# Exploring a nanobody interface with a DUF1905 protein

The target is a DUF1905 domain-containing protein from Microbacterium: MQIEFESAVTRWEKRVDDWFFATMPEEISLEIRELPAPQRGFGSLRVRARIGSSLWSTSIFFDGVAFVLPLKKAIRDAQGITEGDVVLVDLDIIDL

The binder starts as this nanobody: EVQLVESGGGLVQAGGSLRLSCVASGIEVRYSALAWYRQPPGNERDWVATIYKDYTNYADSVKGRFTVSRDNAKNTLYLQMNSLEPEDTATYYCWDILNEIWGQGTLVTVSS

Here is the predicted structure of the unmutated complex.
């Protein structure tokens, strides 16, 4: 399943290293949750993700409201992404 | 470096209970997105449960029987498994979603 969305990058502060996320819109997230459950369930879905020129494999997970995409440091550095930036995300959801 | 070490697996009769532990180092379980997966013999890994902040989610096949929790002081993730069935036989893995690190697994065998 392929989807595209924009998201403002958010930060989860930690003592040492912060995590950064792009959040899937709630409506799309709920539509995915209405589909027949994949073999591995909805807890974590494997994806091919793209932002700009960066393409990588990772997983999205449901946080109780929406699916969230972790933004690795390497991807943030390559794309110049900081907290509050709006990114255009393309996902190919492999498990669906 | 992040490490996850599972323990608590073993042989148990159907209807029984087990508690699995996943001791973490290199992360703080309080600030992590963590999951339990299981791999039945000859099959792919199946998602069991996820814990993130105050949210928990479970696979339909384990809802009401399994409970994921953590002890932040011991930096440990738990899976309490009740009313075990032979279909729950699998190697159980702890997974750090954000760092993409698996533990080594702990084998649970549920006999009839």

The site spans target strands bearing Trp12, Trp19, Phe21, Phe61 and Phe62, along with Arg33 in a helix and loop residues such as Lys14, Arg40 and Asp63. Numbering is sequential along each chain and follows no antibody scheme.

All structures and effects on binding here are computed predictions, not measurements. Each variant is built on and compared with the best design so far, called the reference.

## Leu98Met

What if methionine replaces CDR3's Leu98, which rests against target Trp19, Phe21, Phe61 and Pro70? Predicted affinity holds about level, so leucine stays. Methionine reaches the same residues, suggesting that either hydrophobic chain suits this patch.

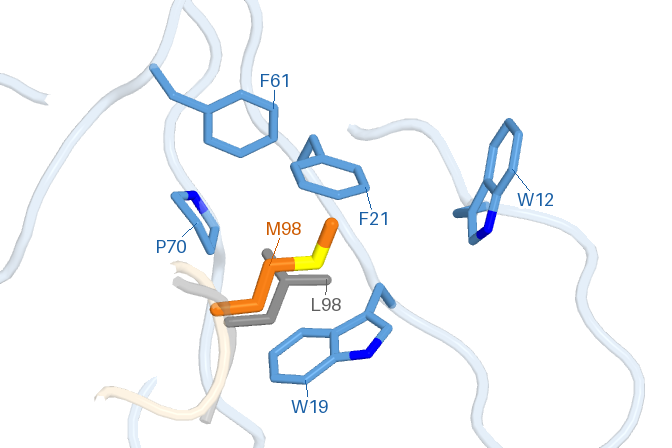
Leu98Met is shown with the old side chain gray, the new one orange, and target Trp12, Trp19, Phe21, Phe61 and Pro70 blue. The close-ups each come from a single predicted structure, whose polar contacts are dashed; some don't hold up in repeat predictions, and the text doesn't count them.

## Arg30Glu/Asn57Glu

Arg30 in CDR1 grazes target Trp12, while Asn57 in CDR2 hydrogen-bonds to the target's Phe62 backbone. How do glutamates fare at both positions?

Predicted affinity rises, making this the reference. Glu30 has no stable partner, Glu57 forms a salt bridge with target Arg33, and binder Tyr55 gains contact with target Phe62. The bridge may help, but neither replacement is tested alone.

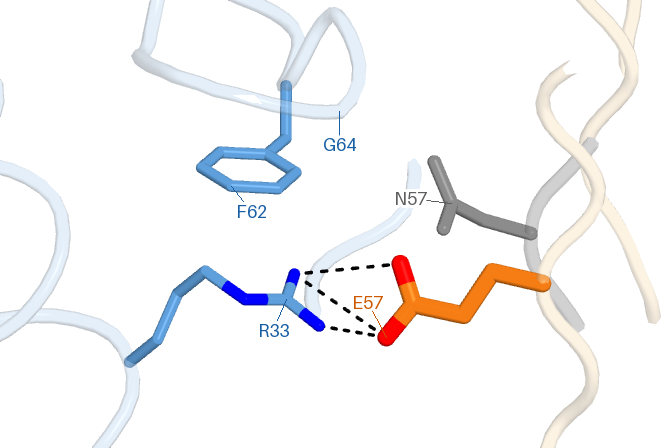
Asn57Glu appears with target Arg33, Phe62 and Gly64.

## Ile97Leu/Leu98Arg

Binder Ile97 touches target Phe61, beside Leu98 on the aromatic patch. What do leucine and arginine do in their places?

Predicted affinity falls, and the pair is dropped. Leu97 keeps the contact. Arg98 still meets target Trp19 but trades the rest of the patch for an Asp17 salt bridge and a hydrogen bond to the Asp18 backbone, which may not repay the lost packing.

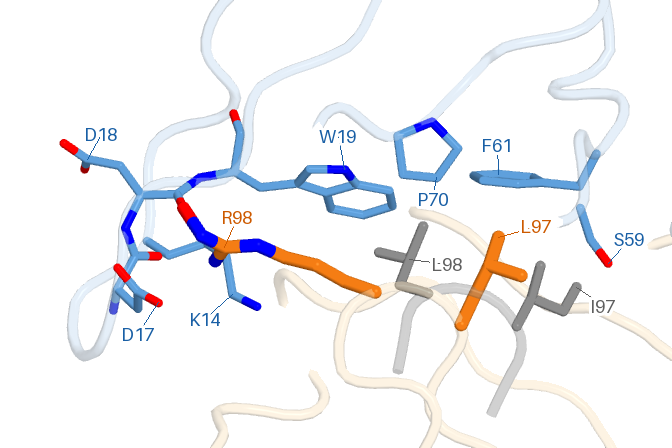
Ile97Leu/Leu98Arg is shown with target residues including Asp17, Asp18, Trp19 and Phe61.

## Tyr52Phe/Leu98Met

CDR2's Tyr52 lies against target Phe61 and Asp63. What happens when it loses its hydroxyl and methionine again replaces Leu98 on the aromatic patch?

Predicted affinity rises sharply, and both replacements are kept. Phe52 adds target Trp12 and Phe21, while Met98 keeps leucine's partners. Binder Tyr31 gains a backbone hydrogen bond with target Trp19, and binder Tyr37 and Ile97 engage target Ser44. Methionine's earlier neutrality points toward Phe52 settling better among the aromatics, though the two may cooperate.

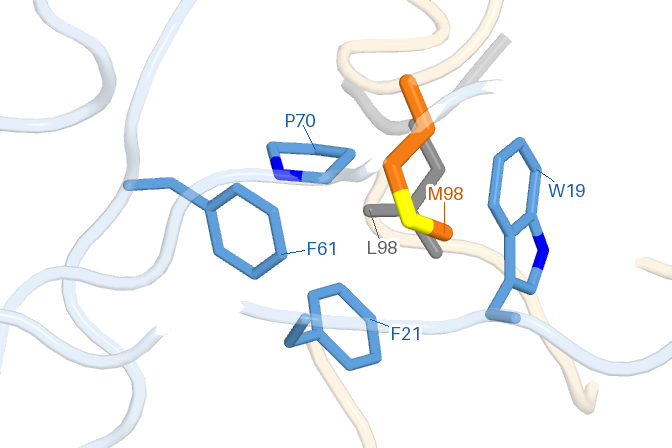
Leu98Met appears with target Trp19, Phe21, Phe61 and Pro70.

## Ser32Arg/Tyr55Val

Ser32 in CDR1 brushes target Trp12, and Tyr55 in CDR2 covers target Phe62, Asp63 and Gly64. How do arginine and valine compare?

The reference stands, because predicted affinity falls. Arg32 pairs with target Asp17 and touches Trp19, but Val55 misses target Gly64 and the binder shifts, losing its hydrogen bonds to target Trp19 and Ser44. Either replacement could be responsible.

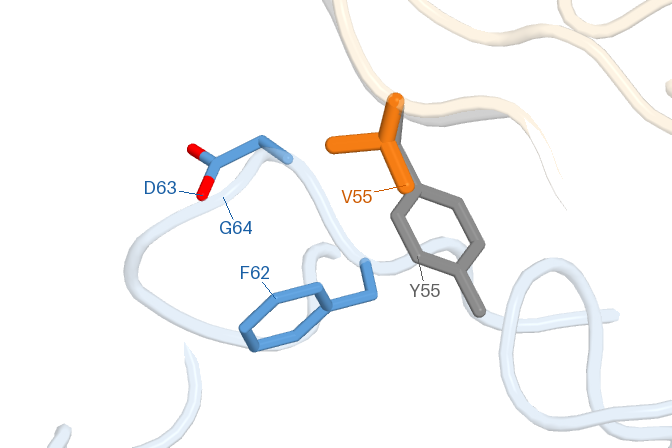
Tyr55Val is shown near target Phe62, Asp63 and Gly64, with the old binder laid onto the new pose.

## Asn99His

Does histidine make a difference at CDR3's Asn99, which leans on target Trp19? Predicted affinity is essentially unchanged, and asparagine stays. His99 meets the same tryptophan, apparently offering no net advantage, while binder Tyr31 loses its backbone hydrogen bond.

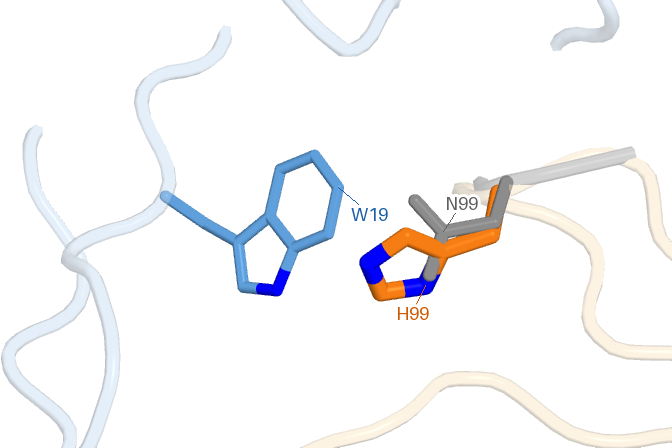
Asn99His appears beside target Trp19.

## Phe52Thr

Binder Phe52 touches target Trp12, Phe21, Phe61 and Asp63. What does threonine do here? Predicted affinity falls, so phenylalanine remains. Thr52 reaches only target Phe61, probably being too small to fill the space, and binder Lys53 ends up near the like charge of target Lys14.

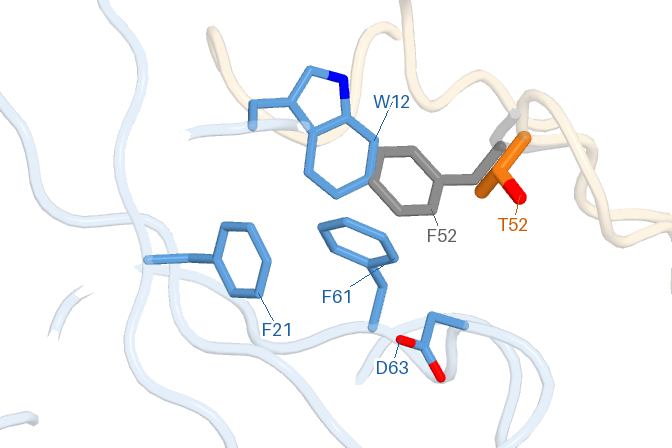
Phe52Thr is shown among target Trp12, Phe21, Phe61 and Asp63.

## Tyr31Phe/Glu57Lys

CDR1's Tyr31 lies against target Trp12 and Lys14 and bonds through its backbone to Trp19, while binder Glu57 pairs with target Arg33. What follows from removing the hydroxyl and reversing the charge?

Predicted affinity falls steeply, and neither is kept. Phe31 retains the packing without the hydrogen bond. Lys57 touches target Phe42 but brings positive charge close to Arg33. Repulsion is a plausible cause, although Phe31 may contribute.

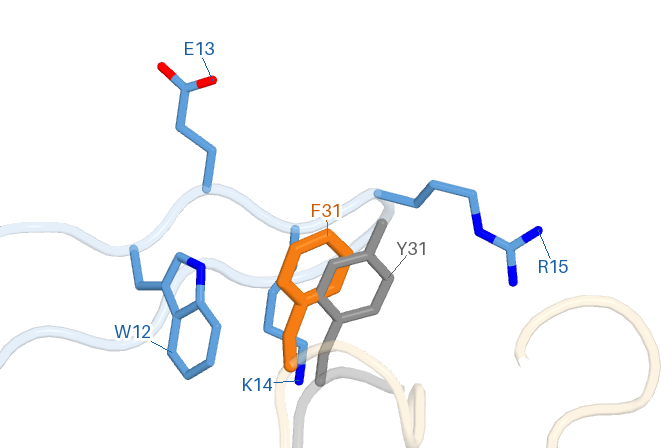
Tyr31Phe appears with target Trp12, Glu13, Lys14 and Arg15.

## Phe52Leu

Can leucine stand in for binder Phe52 against target Trp12, Phe21, Phe61 and Asp63? A large fall in predicted affinity rules it out. Leu52 loses both target phenylalanines and the binder moves, suggesting that hydrophobicity cannot substitute for a broad, flat ring.

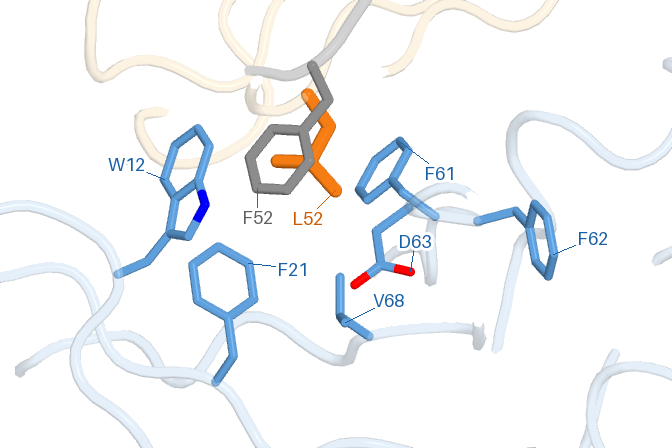
Phe52Leu is shown with target residues including Trp12, Phe21, Phe61 and Asp63.

## Glu57Asn/Met98Leu

Binder Glu57 pairs with target Arg33, and binder Met98 covers the aromatic patch. What if both revert to their starting residues?

Predicted affinity falls a long way, leaving the reference in place. Asn57 only skims target Arg33, while Leu98 keeps methionine's partners. The lost salt bridge may matter, but so may a subtler fit of methionine now that Phe52 is present.

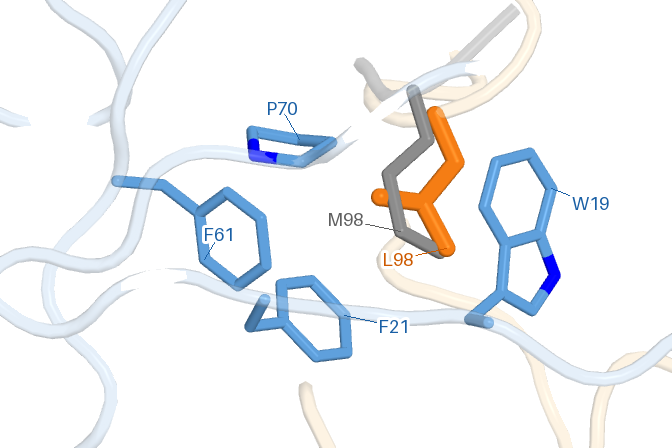
Met98Leu appears with target Trp19, Phe21, Phe61 and Pro70.

## Ala33Arg

CDR1's Ala33 sits against target Phe61. How does arginine fare there? Predicted affinity falls sharply, and alanine stays. The binder can no longer be placed reliably, so its contacts are unknown. Most likely the long, charged chain has no room.

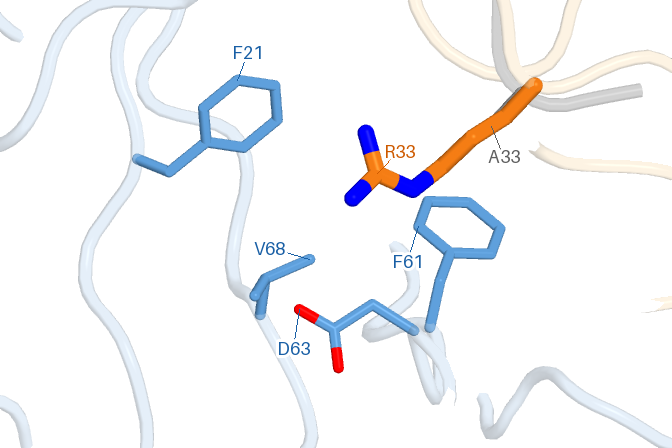
Ala33Arg is shown with target Phe21, Phe61, Asp63 and Val68.

## Ser32Thr

Binder Ser32 hardly reaches target Trp12. Does threonine's extra methyl group matter? Predicted affinity rises, and Thr32 joins the reference. It is just as peripheral as serine, and binder Met98 loses touch with target Pro70, so the contacts do not explain the gain.

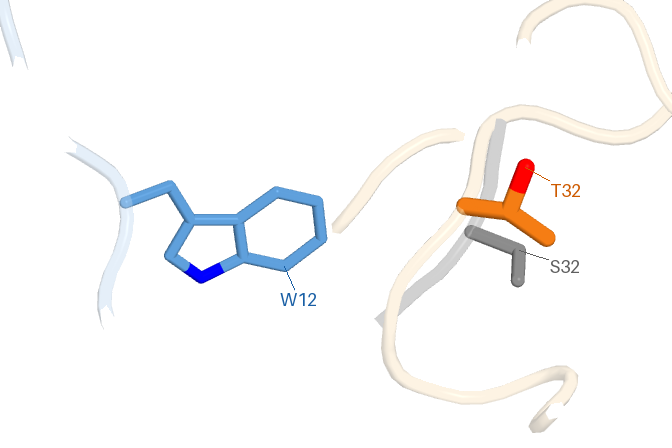
Ser32Thr appears beside target Trp12.

## Ile97Gly

Binder Ile97 contacts target Ser44 and Phe61. What happens without its side chain?

Predicted affinity rises, so glycine is carried forward. Gly97 scarcely meets target Phe61, but binder Glu28, Trp47 and Thr50 gain target Arg15, Arg40 and Gly43, respectively. Less bulk or more backbone freedom may let the interface resettle. The gain comes even though binder Glu57 loses its salt bridge and Tyr37 its hydrogen bond.

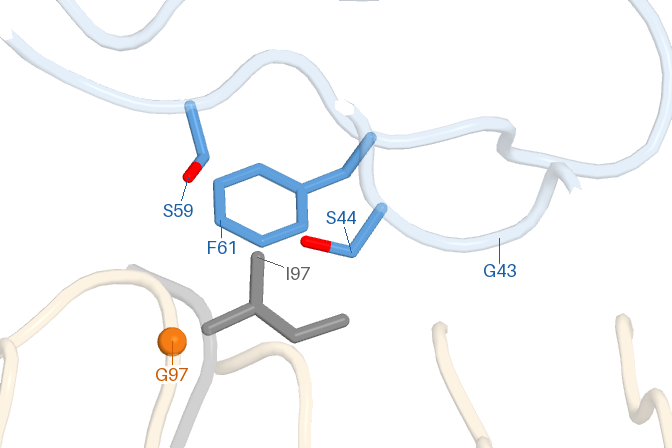
Ile97Gly is shown with target Gly43, Ser44, Ser59 and Phe61.

## Tyr55Asp

Binder Tyr55 now hydrogen-bonds to target Arg33 and lies against it, Phe62, Asp63 and Gly64. Would aspartate suit this spot?

Predicted affinity falls, and tyrosine is retained. Asp55 touches only target Phe42, in a shifted pose that separates binder Tyr31 from target Trp12 and Lys14. The short chain probably cannot span the surface that the ring covers.

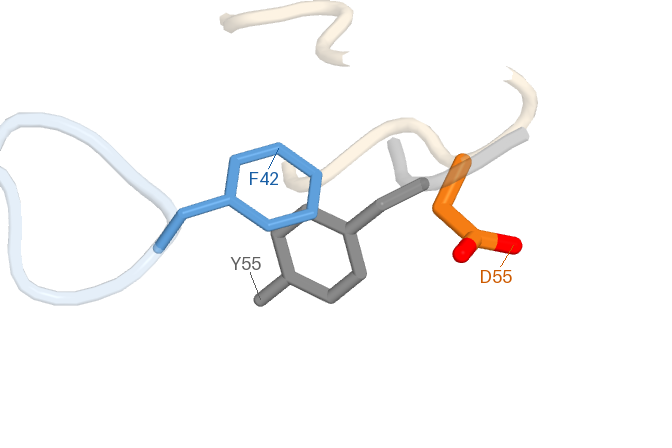
Tyr55Asp appears near target Phe42, with the old binder laid onto the new pose.

## Ala33Pro

What if proline replaces binder Ala33 against target Phe61? Alanine keeps its place, as predicted affinity falls. Pro33 preserves the contact, but binder Tyr31 and Asn99 lose their links to target Trp19. Proline's added bulk or rigid backbone may disturb the surrounding loops.

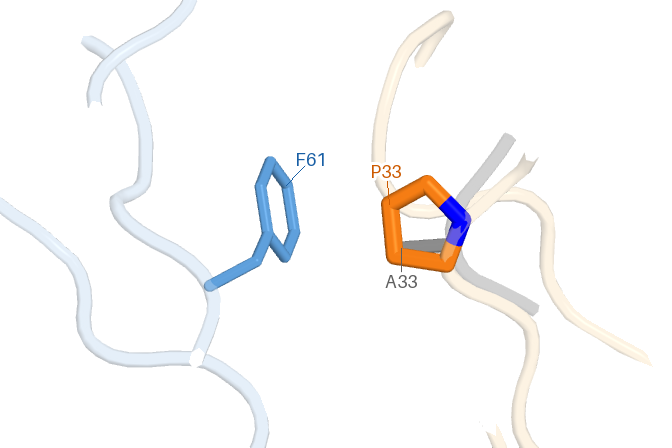
Ala33Pro is shown beside target Phe61.

## Tyr31Gly/Phe52Leu

Binder Tyr31 engages target Trp12, Lys14 and Trp19, while binder Phe52 now meets target Trp12, Phe61, Phe62, Asp63 and Val68. How do glycine and leucine compare?

Predicted affinity falls, and both are discarded. Gly31 makes only glancing contacts, and Leu52 misses target Phe62 and Val68. Reduced packing at either position could explain the result, despite the return of binder Glu57's salt bridge.

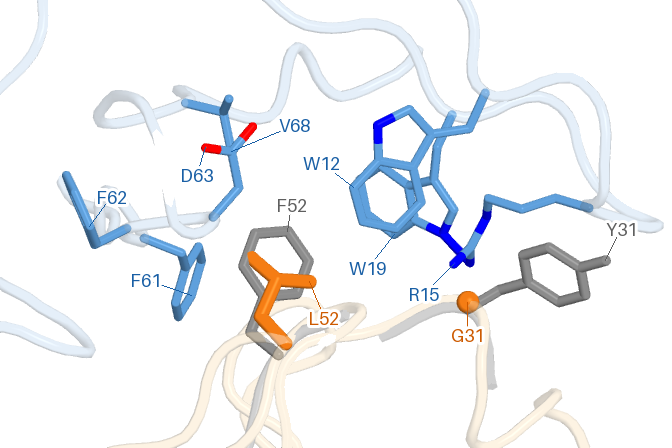
Tyr31Gly/Phe52Leu appears with target residues including Trp12, Trp19, Phe61, Phe62 and Val68.

## Trp95Leu/Met98Trp

In CDR3, Trp95 touches target Ser44 and Phe61, and Met98 spans target Trp19, Phe21, Phe61 and Pro70. What comes of leucine at 95 and tryptophan at 98?

The result is a fall in predicted affinity, so the reference holds. Leu95 makes no lasting contact, and Trp98 keeps all its partners except target Phe61. Uncovering that ring at both positions is a likely cost.

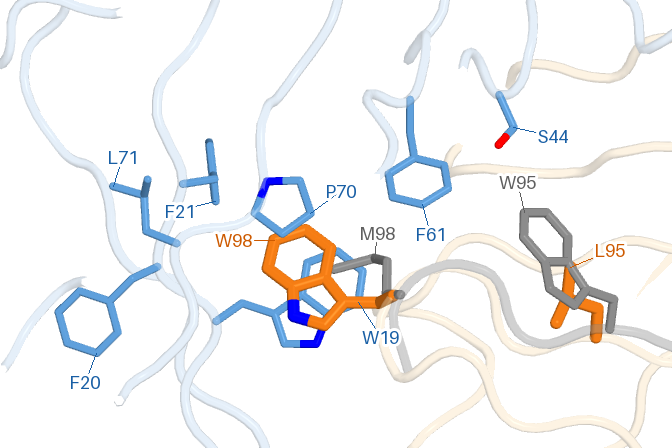
Trp95Leu/Met98Trp is shown with target residues including Trp19, Phe21, Ser44, Phe61 and Pro70.

## Phe52Tyr

What does restoring the hydroxyl do to binder Phe52, set among target Trp12, Phe61, Phe62, Asp63 and Val68? Predicted affinity falls, and phenylalanine stays. Tyr52 loses target Trp12, and binder Tyr31 loses its backbone hydrogen bond. This variant isolates the hydroxyl, which seems to fit poorly in these largely nonpolar surroundings.

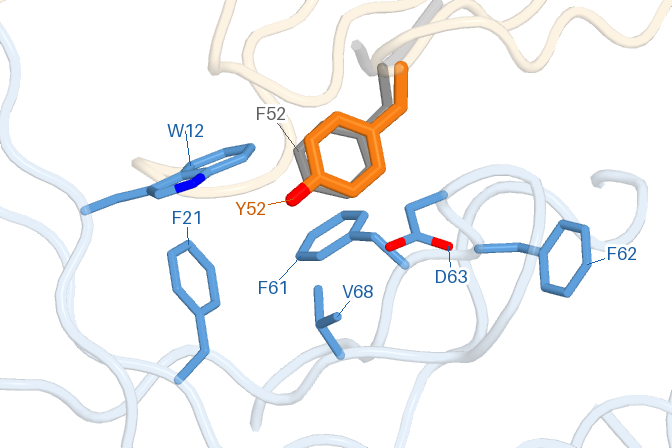
Phe52Tyr appears among target Trp12, Phe21, Phe61, Phe62, Asp63 and Val68.

## Tyr55Asn

How does neutral asparagine serve in place of binder Tyr55, against target Arg33, Phe62, Asp63 and Gly64? Predicted affinity falls steeply, and the replacement is rejected. The binder shifts, leaving Asn55 on target Phe42 alone. Since valine and aspartate also accompany shifts, the missing tyrosine ring is a likelier cause than charge.

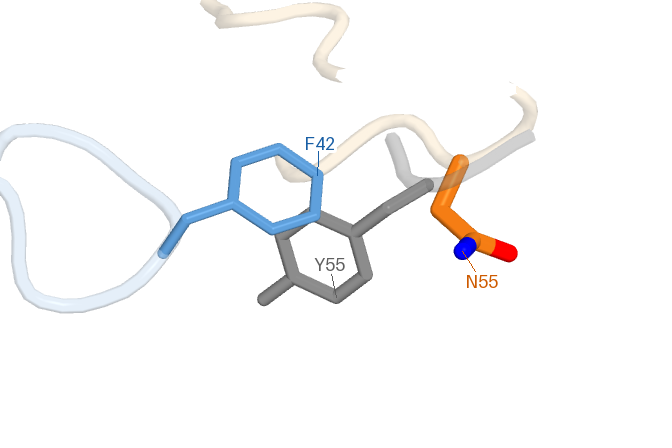
Tyr55Asn is shown near target Phe42, with the old binder laid onto the new pose.

## What this target wants from a binder

The best design overall is: EVQLVESGGGLVQAGGSLRLSCVASGIEVEYTALAWYRQPPGNERDWVATIFKDYTEYADSVKGRFTVSRDNAKNTLYLQMNSLEPEDTATYYCWDGMNEIWGQGTLVTVSS

It carries Arg30Glu/Ser32Thr/Tyr52Phe/Asn57Glu/Ile97Gly/Leu98Met. Its predicted affinity is far above the starting design's, and its interface is modelled with confidence.

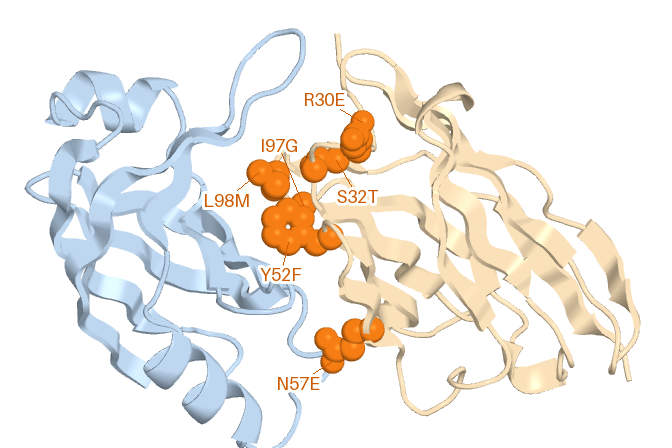
The final complex shows the target in pale blue and the binder in pale orange, with side chains that differ from the start as orange spheres.

The predictions favor close, nonpolar coverage of the target's aromatics, especially Phe61. On the binder, that means phenylalanine at 52, a small alanine at 33 and a flexible hydrophobic chain such as methionine at 98. Tyr31 and Trp95 also appear to carry the interface, though they are only replaced alongside other residues. Tyrosine at 55 seems to hold the pose.

Threonine at 32 and glycine at 97 are favored despite little direct contact. Glutamate is the best-supported choice at 57, although it ends up hydrogen-bonded to the backbone of target Phe42 and Gly43 instead of paired with Arg33.

The predictions argue against shrinking the rings at binder positions 52 and 55, adding a hydroxyl at 52, or enlarging residue 33. More tentatively, they discourage positive charge beside target Arg33 and trading aromatic packing for a salt bridge to target Asp17.